# A minibinder against NADH-quinone oxidoreductase subunit C

The starting design was a helical minibinder of 85 residues, lying with its third and fourth helices against NADH-quinone oxidoreductase subunit C from Terriglobia. All structures and binding effects described here were predicted by computation, and none was measured experimentally.

Target sequence: MLPDNLKDMAVPAAIEAWDSAVVTGGSHEFGETLLFVQPERIVAVCQYLKTQLKFERLSGVTCIDRFPAEPRFEVLYLLHSIARNERLKLKVALGSDAPQVESVTAVWAGADWYEREVFDLFGVKFHNHPNLKRLMMPEDWEGHPLRKDFPVHGHKYSYQND

Starting binder: SSEEYLLSRLKYIEENFRKNPEEAIKELKELVKEFKSYKARLDILYRVTRMYKKAQANGDEFKMDLLKKKFFKYVFELKEIIEKF

Here is the predicted structure of the unmutated complex.
Amino acid sequence: MLPDNLKDMAVPAAIEAWDSAVVTGGSHEFGETLLFVQPERIVAVCQYLKTQLKFERLSGVTCIDRFPAEPRFEVLYLLHSIARNERLKLKVALGSDAPQVESVTAVWAGADWYEREVFDLFGVKFHNHPNLKRLMMPEDWEGHPLRKDFPVHGHKYSYQND
Amino acid sequence: SSEEYLLSRLKYIEENFRKNPEEAIKELKELVKEFKSYKARLDILYRVTRMYKKAQANGDEFKMDLLKKKFFKYVFELKEIIEKF
């Protein structure tokens, strides 16, 4: 449900009119709009935003670990429209048990590296990602080191300089 | 405490990264060698700085900006974890 203070803003209102099931919450603070999106809708809304509202650029994908809170993981998508001179943040909230969401690489090929990093460091799986492999940690690394409950004294080969 | 020392070193590195990334990267390299705790997390930070230097050498301003933002995000998250303990 779109909060009242967003209902008269062009982009949030357009999303709500297009599909009222997509947005579950949001805020507008410090000149930035943030929308919570149902995880199942992330690809569809990203496609809509890119093709219909001219959000041509994905500036980043990152993750916030809310441990010990549930839902534990928030995947954050940073969108930019040069034509509109407008930025938009999308969040999907994922539970701690097998966190997963559809890859947005079908919308922006540039999401590839961002999603691999989130997978590697936080353990969120991205369905239909063309090559979902660890990016920063070694291939045989166990665990996800940016999780808040990752052990203080971890495996030694993350220490190596090259 | 060793955690207080680590936090102070990270704050110094964070501040220097805004002004002089080369010096901040040198300090971080020494920090990674020095500490036996939080090694995986410190290594992530160092790997981000190596990627930053590679982007800089290639003149890739977009990647430089992206990696700078990731560095500050991961420094913040590491400090948050250390302060919890």

On binder helix 3, Ala40, Ile44, Val48 and Met51 covered a largely hydrophobic target surface that included Met136, Met137, Trp141 and Pro145. On helix 4, Leu66 and Leu67 met the target's Trp113, while Lys70 and Tyr74 engaged its Glu117. The binder loop preceding helix 3 ran alongside target Val152.

Each candidate carried a single binder mutation and was compared with its parent, the best design up to that point.

## The loop and the start of helix 3

The first candidate changed serine 37 to glutamate, and it underperformed in silico. This loop serine had only grazed target Val152 and His153, and with glutamate the binder could not be placed reliably. A longer side chain may have been difficult to accommodate beside the target loop.

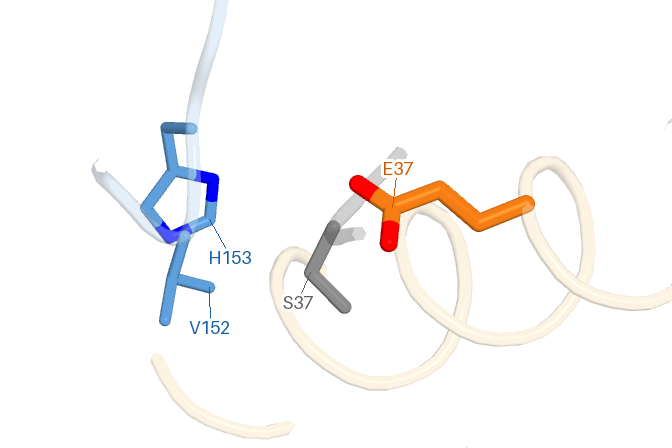
Serine 37 to glutamate, laid onto the parent's pose near target Val152 and His153, with the old side chain gray, the new one orange and target residues blue. The close-ups each come from a single predicted structure, whose polar contacts are dashed; a bond that most other predictions lack is treated as absent in the text.

Mutating arginine 41 to glutamate, early in helix 3, was predicted to be harmful. The arginine had rested on target Phe150 and hydrogen-bonded to the target backbone at Pro145, Arg147, Phe150 and Pro151. The candidate had no dependable pose. Backbone carbonyl oxygens carry partial negative charge, so a carboxylate facing them was plausibly repelled.

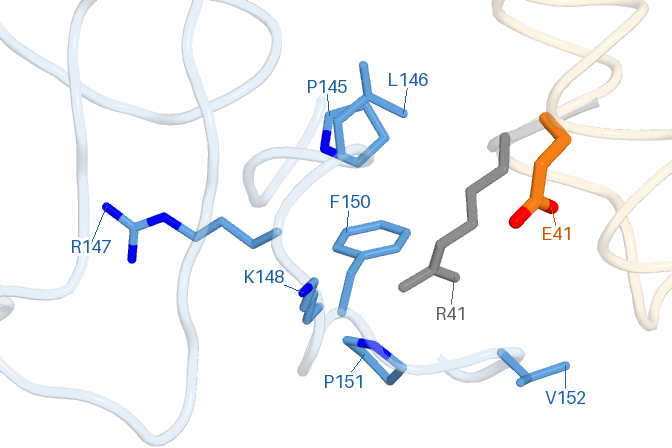
Arginine 41 to glutamate, with target Pro145, Arg147, Phe150 and Pro151.

## Contacts around target Trp113 and Val152

When leucine 67 was changed to lysine on helix 4, the modelled interface deteriorated. Leucine had lain against target Trp113, whereas the lysine candidate's position was uncertain. A flexible, charged side chain was probably a poorer cover for this part of the indole ring.

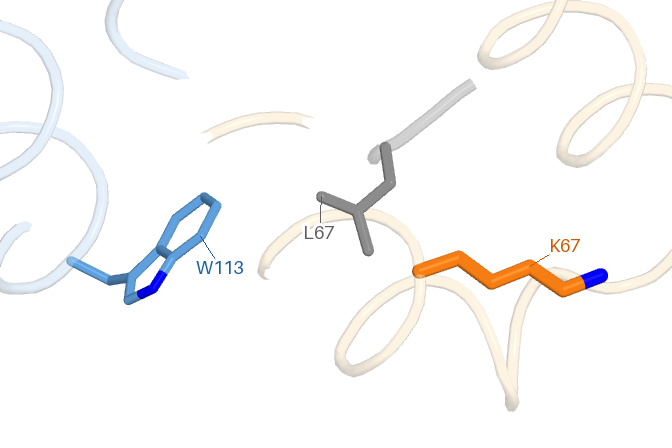
Leucine 67 to lysine, superimposed on the parent's pose beside target Trp113.

The next candidate, tyrosine 38 to methionine in the loop, underperformed in silico. Tyrosine had touched target Val152 and shared a backbone-to-backbone hydrogen bond with it. No convincing arrangement emerged for methionine. Because methionine has the same backbone groups, the aromatic ring may have mattered for packing or for holding the loop in shape.

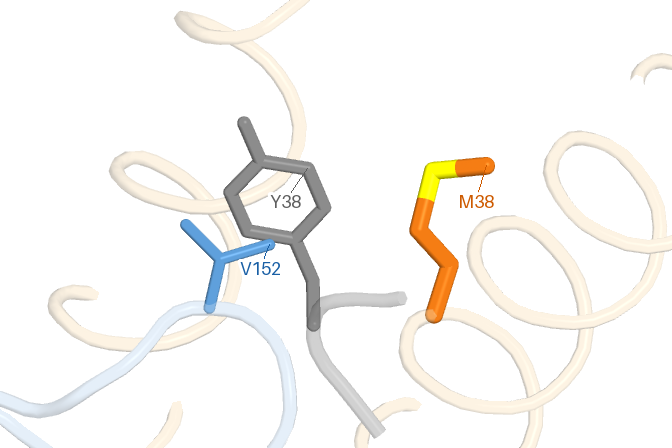
Tyrosine 38 to methionine, laid onto the parent's pose beside target Val152.

Changing arginine 41 to glutamine was predicted to be helpful, and this candidate became the parent. Glutamine gave up the arginine's hydrogen bonds to the target backbone and found no lasting partner. The binder shifted, bringing its Asp43 against target Trp141 and into a hydrogen bond with target Tyr159, which binder Tyr46 also reached. Some packing was lost, including that of binder Ile44 on target Met137.

The arginine's bonds were therefore dispensable in the model. Glutamine and glutamate are similar in size, which suggested that negative charge had been the trouble in the earlier candidate.

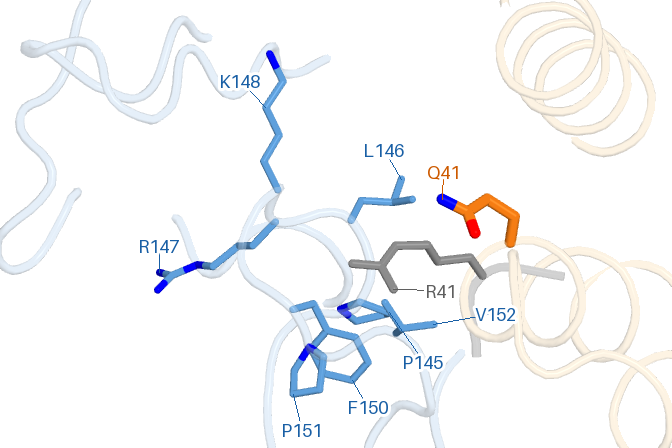
Arginine 41 to glutamine, with target Pro145, Arg147, Phe150 and Pro151.

## The middle of helix 4

With the mutation of lysine 73 to leucine, the modelled interface deteriorated. In this parent, lysine only brushed target Thr62, and leucine packed against it. The binder moved as well: its loop gained contacts with target Val152 and His153, while its Ala40 left target Pro145 and its Asp43 left target Trp141. The losses on helix 3 may have outweighed the gains.

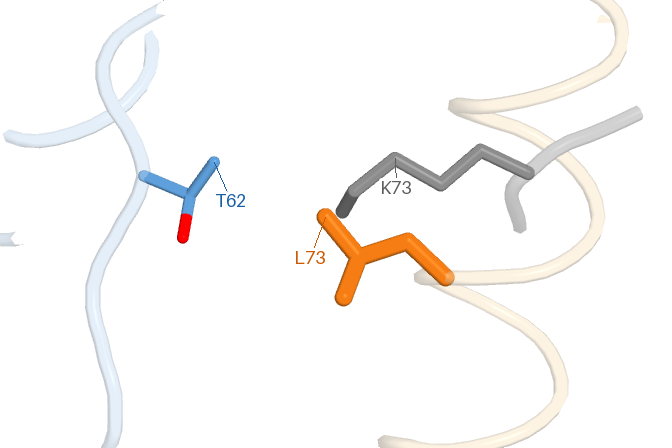
Lysine 73 to leucine, beside target Thr62.

Mutating tyrosine 74 to histidine was predicted to be very harmful. Tyrosine had hydrogen-bonded to target Glu117 while contacting target Leu121 and Met136, and the histidine candidate yielded no trustworthy pose. Histidine is shorter and more polar, so it probably could not both reach the carboxylate and cover the hydrophobic patch.

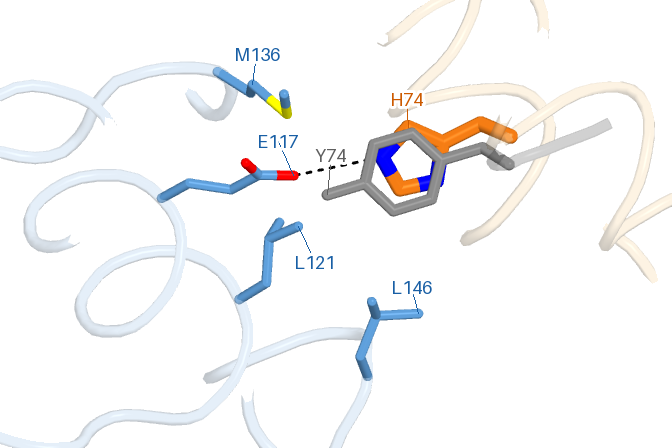
Tyrosine 74 to histidine, among target Glu117, Leu121, Met136 and Leu146.

## Along helix 3

The candidate that changed glutamine 56 to methionine outperformed its parent in silico and replaced it. Neither side chain made a persistent contact with the target. Elsewhere, binder Lys29 and Lys39 gained contacts with target Tyr159, and binder Tyr46 hydrogen-bonded to target Asp162. The effect seemed indirect, and the contacts did not reveal how it arose.

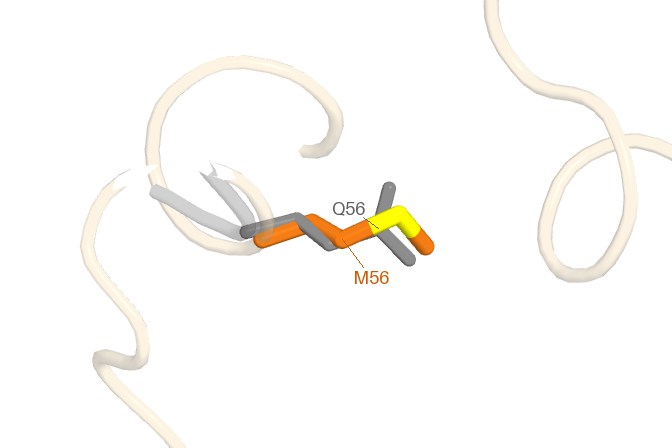
Glutamine 56 to methionine, with no target residue near enough to be drawn.

Changing aspartate 43 to glutamate was predicted to be harmless but of no clear benefit, so the parent was retained. Aspartate had contacted target Trp141 and hydrogen-bonded to target Tyr159. In a shifted pose, the longer glutamate lay against target Met137 and Pro138 instead, and binder Ile44 exchanged target Pro145 for Met137. The gains and losses apparently balanced.

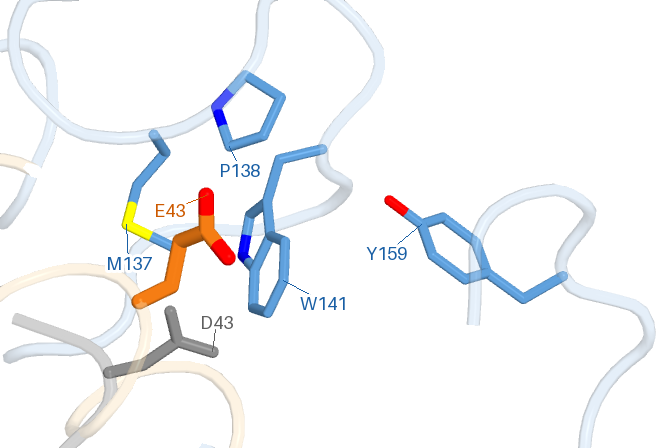
Aspartate 43 to glutamate, with target Met137, Pro138, Trp141 and Tyr159.

After alanine 40 was mutated to valine, the modelled interface deteriorated sharply. Alanine's methyl group had nestled against target Pro145 and Phe150, and with valine no reliable placement was found. The site probably lacked room for a side chain that branches so close to the backbone.

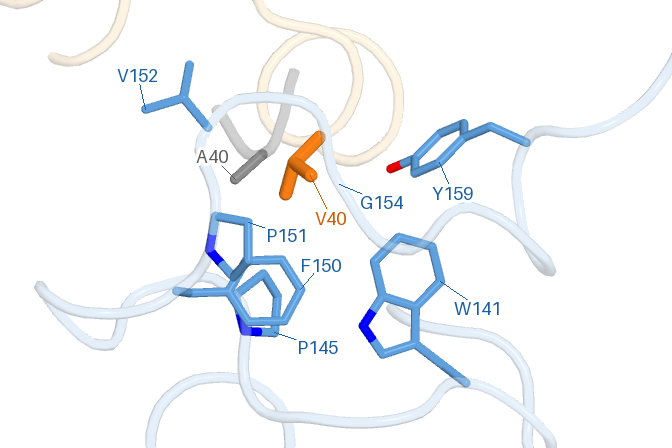
Alanine 40 to valine, with target residues including Trp141, Pro145, Phe150 and Val152.

Another candidate changed arginine 50 to asparagine and underperformed by a wide margin in silico. Arginine had reached target Asp162, but the shorter asparagine held no steady contact. Binder Lys29 and Lys39 lost their contacts with target Tyr159, and binder Tyr46 lost its hydrogen bond to target Asp162, although the binder loop gained hydrogen bonds. A long, positive side chain may have helped hold the target's acidic end in place.

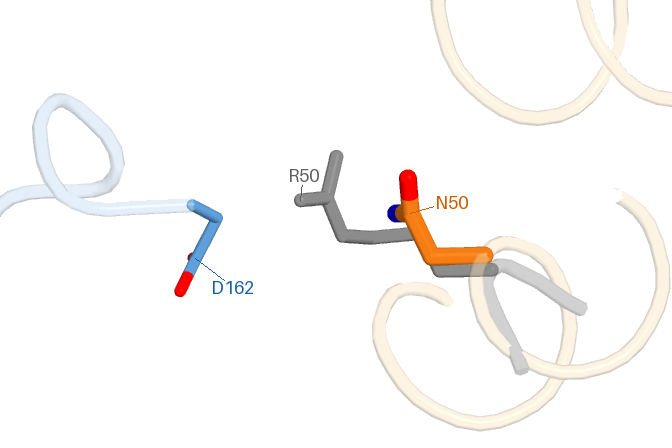
Arginine 50 to asparagine, beside target Asp162.

## The flanks of the interface

Mutating leucine 67 to phenylalanine was predicted to be strongly harmful. Like leucine, the new ring contacted target Trp113, but the pose changed. Binder Tyr38 gained contacts with target Val152, while binder Ala40 traded target Phe150 for Trp141 and binder Lys29 and Lys39 lost contacts with target Tyr159. Taken with the lysine result, this suggested that the site preferred leucine's shape as well as its hydrophobicity.

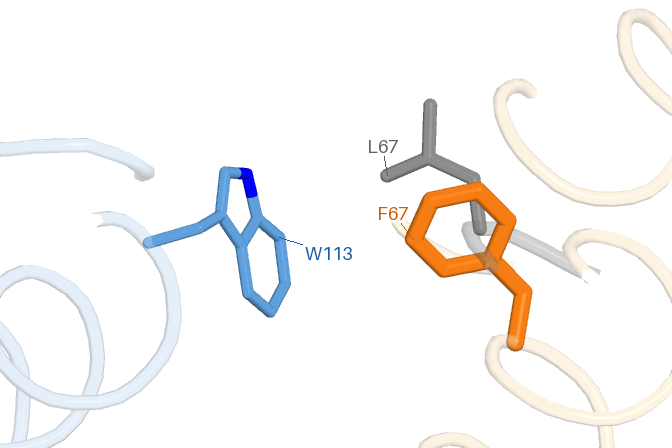
Leucine 67 to phenylalanine, beside target Trp113.

On helix 2, changing valine 32 to proline made the modelled interface deteriorate greatly. Valine had touched target Tyr159, and proline lost that contact, although binder Lys36 and Lys63 reached target His153 and Trp113, respectively. Proline lacks the amide hydrogen used in helical hydrogen bonding, so it may also have disturbed the helix.

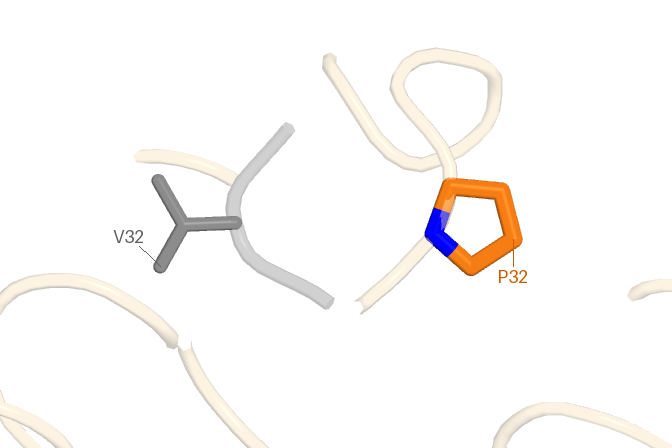
Valine 32 to proline, with the parent laid onto the new pose and no target residue close enough to show.

## Where the loop meets helix 3

The candidate with serine 37 changed to tyrosine underperformed severely in silico. Serine had made only a glancing contact with target Val152, and tyrosine left the binder's placement unresolved. Both a charged and an aromatic replacement had now fared poorly, pointing to a need for a small residue in this loop.

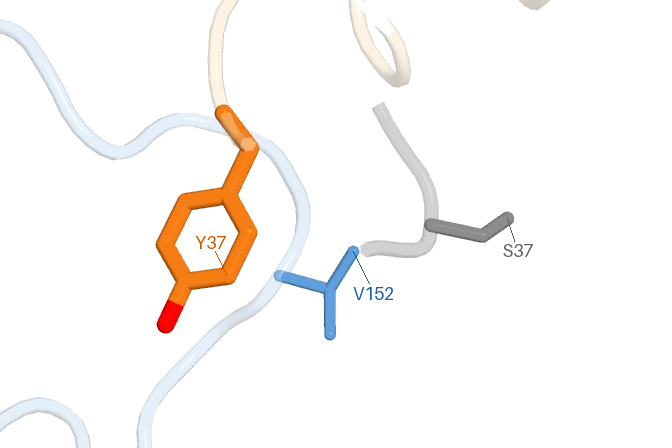
Serine 37 to tyrosine, superimposed on the parent's pose near target Val152.

Mutating aspartate 43 to isoleucine was predicted to be helpful, and the mutation was kept. Isoleucine retained the contact with target Trp141, gave up those with target Tyr159 and settled against target Met137. As the binder shifted, its Tyr38, Ala40 and Ile44 gained packing on target Val152, Trp141 and Met137, respectively. Its Lys29 and Lys39 lost contacts with target Tyr159, and its Ile44 left target Leu146. Glutamate had also reached target Met137 without benefit, so the advantage plausibly came from placing an uncharged, hydrophobic side chain on this nonpolar surface.

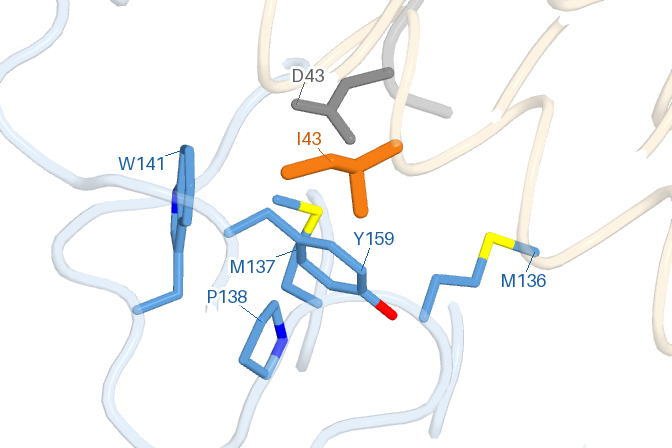
Aspartate 43 to isoleucine, with target Met136, Met137, Pro138, Trp141 and Tyr159.

## The whole interface

The best design combined arginine 41 to glutamine, glutamine 56 to methionine and aspartate 43 to isoleucine. It far outperformed the starting design in silico, and its interface was predicted with confidence.

Final binder: SSEEYLLSRLKYIEENFRKNPEEAIKELKELVKEFKSYKAQLIILYRVTRMYKKAMANGDEFKMDLLKKKFFKYVFELKEIIEKF

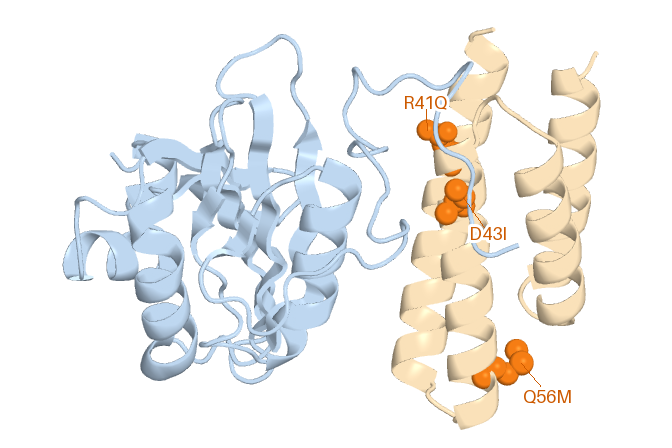
The final complex, with the target pale blue, the binder pale orange and the side chains that differ from the start as orange spheres.

The predictions favored a hydrophobic face on binder helix 3, with a small Ala40 against target Trp141, Pro145 and Phe150, and aliphatic Ile43, Ile44 and Val48 over the patch around target Met136 and Met137. On helix 4, they favored Leu67 against target Trp113, and Tyr74 bonding to target Glu117 while covering target Leu121 and Leu146. Binder Lys70 added a salt bridge to the same glutamate, although it was never varied, nor were Ile44 and Val48. In the binder loop, a small Ser37 and an aromatic Tyr38 suited target Val152 and His153. Outside the final contacts, the preferred binder residues were a neutral Gln41, Arg50 and Met56.

The binder changes to avoid, according to the predictions, were added bulk at 37 or 40, methionine at 38, negative charge at 41, lysine or phenylalanine at 67, leucine at 73, shorter polar replacements at 50 or 74, and proline at 32 in helix 2.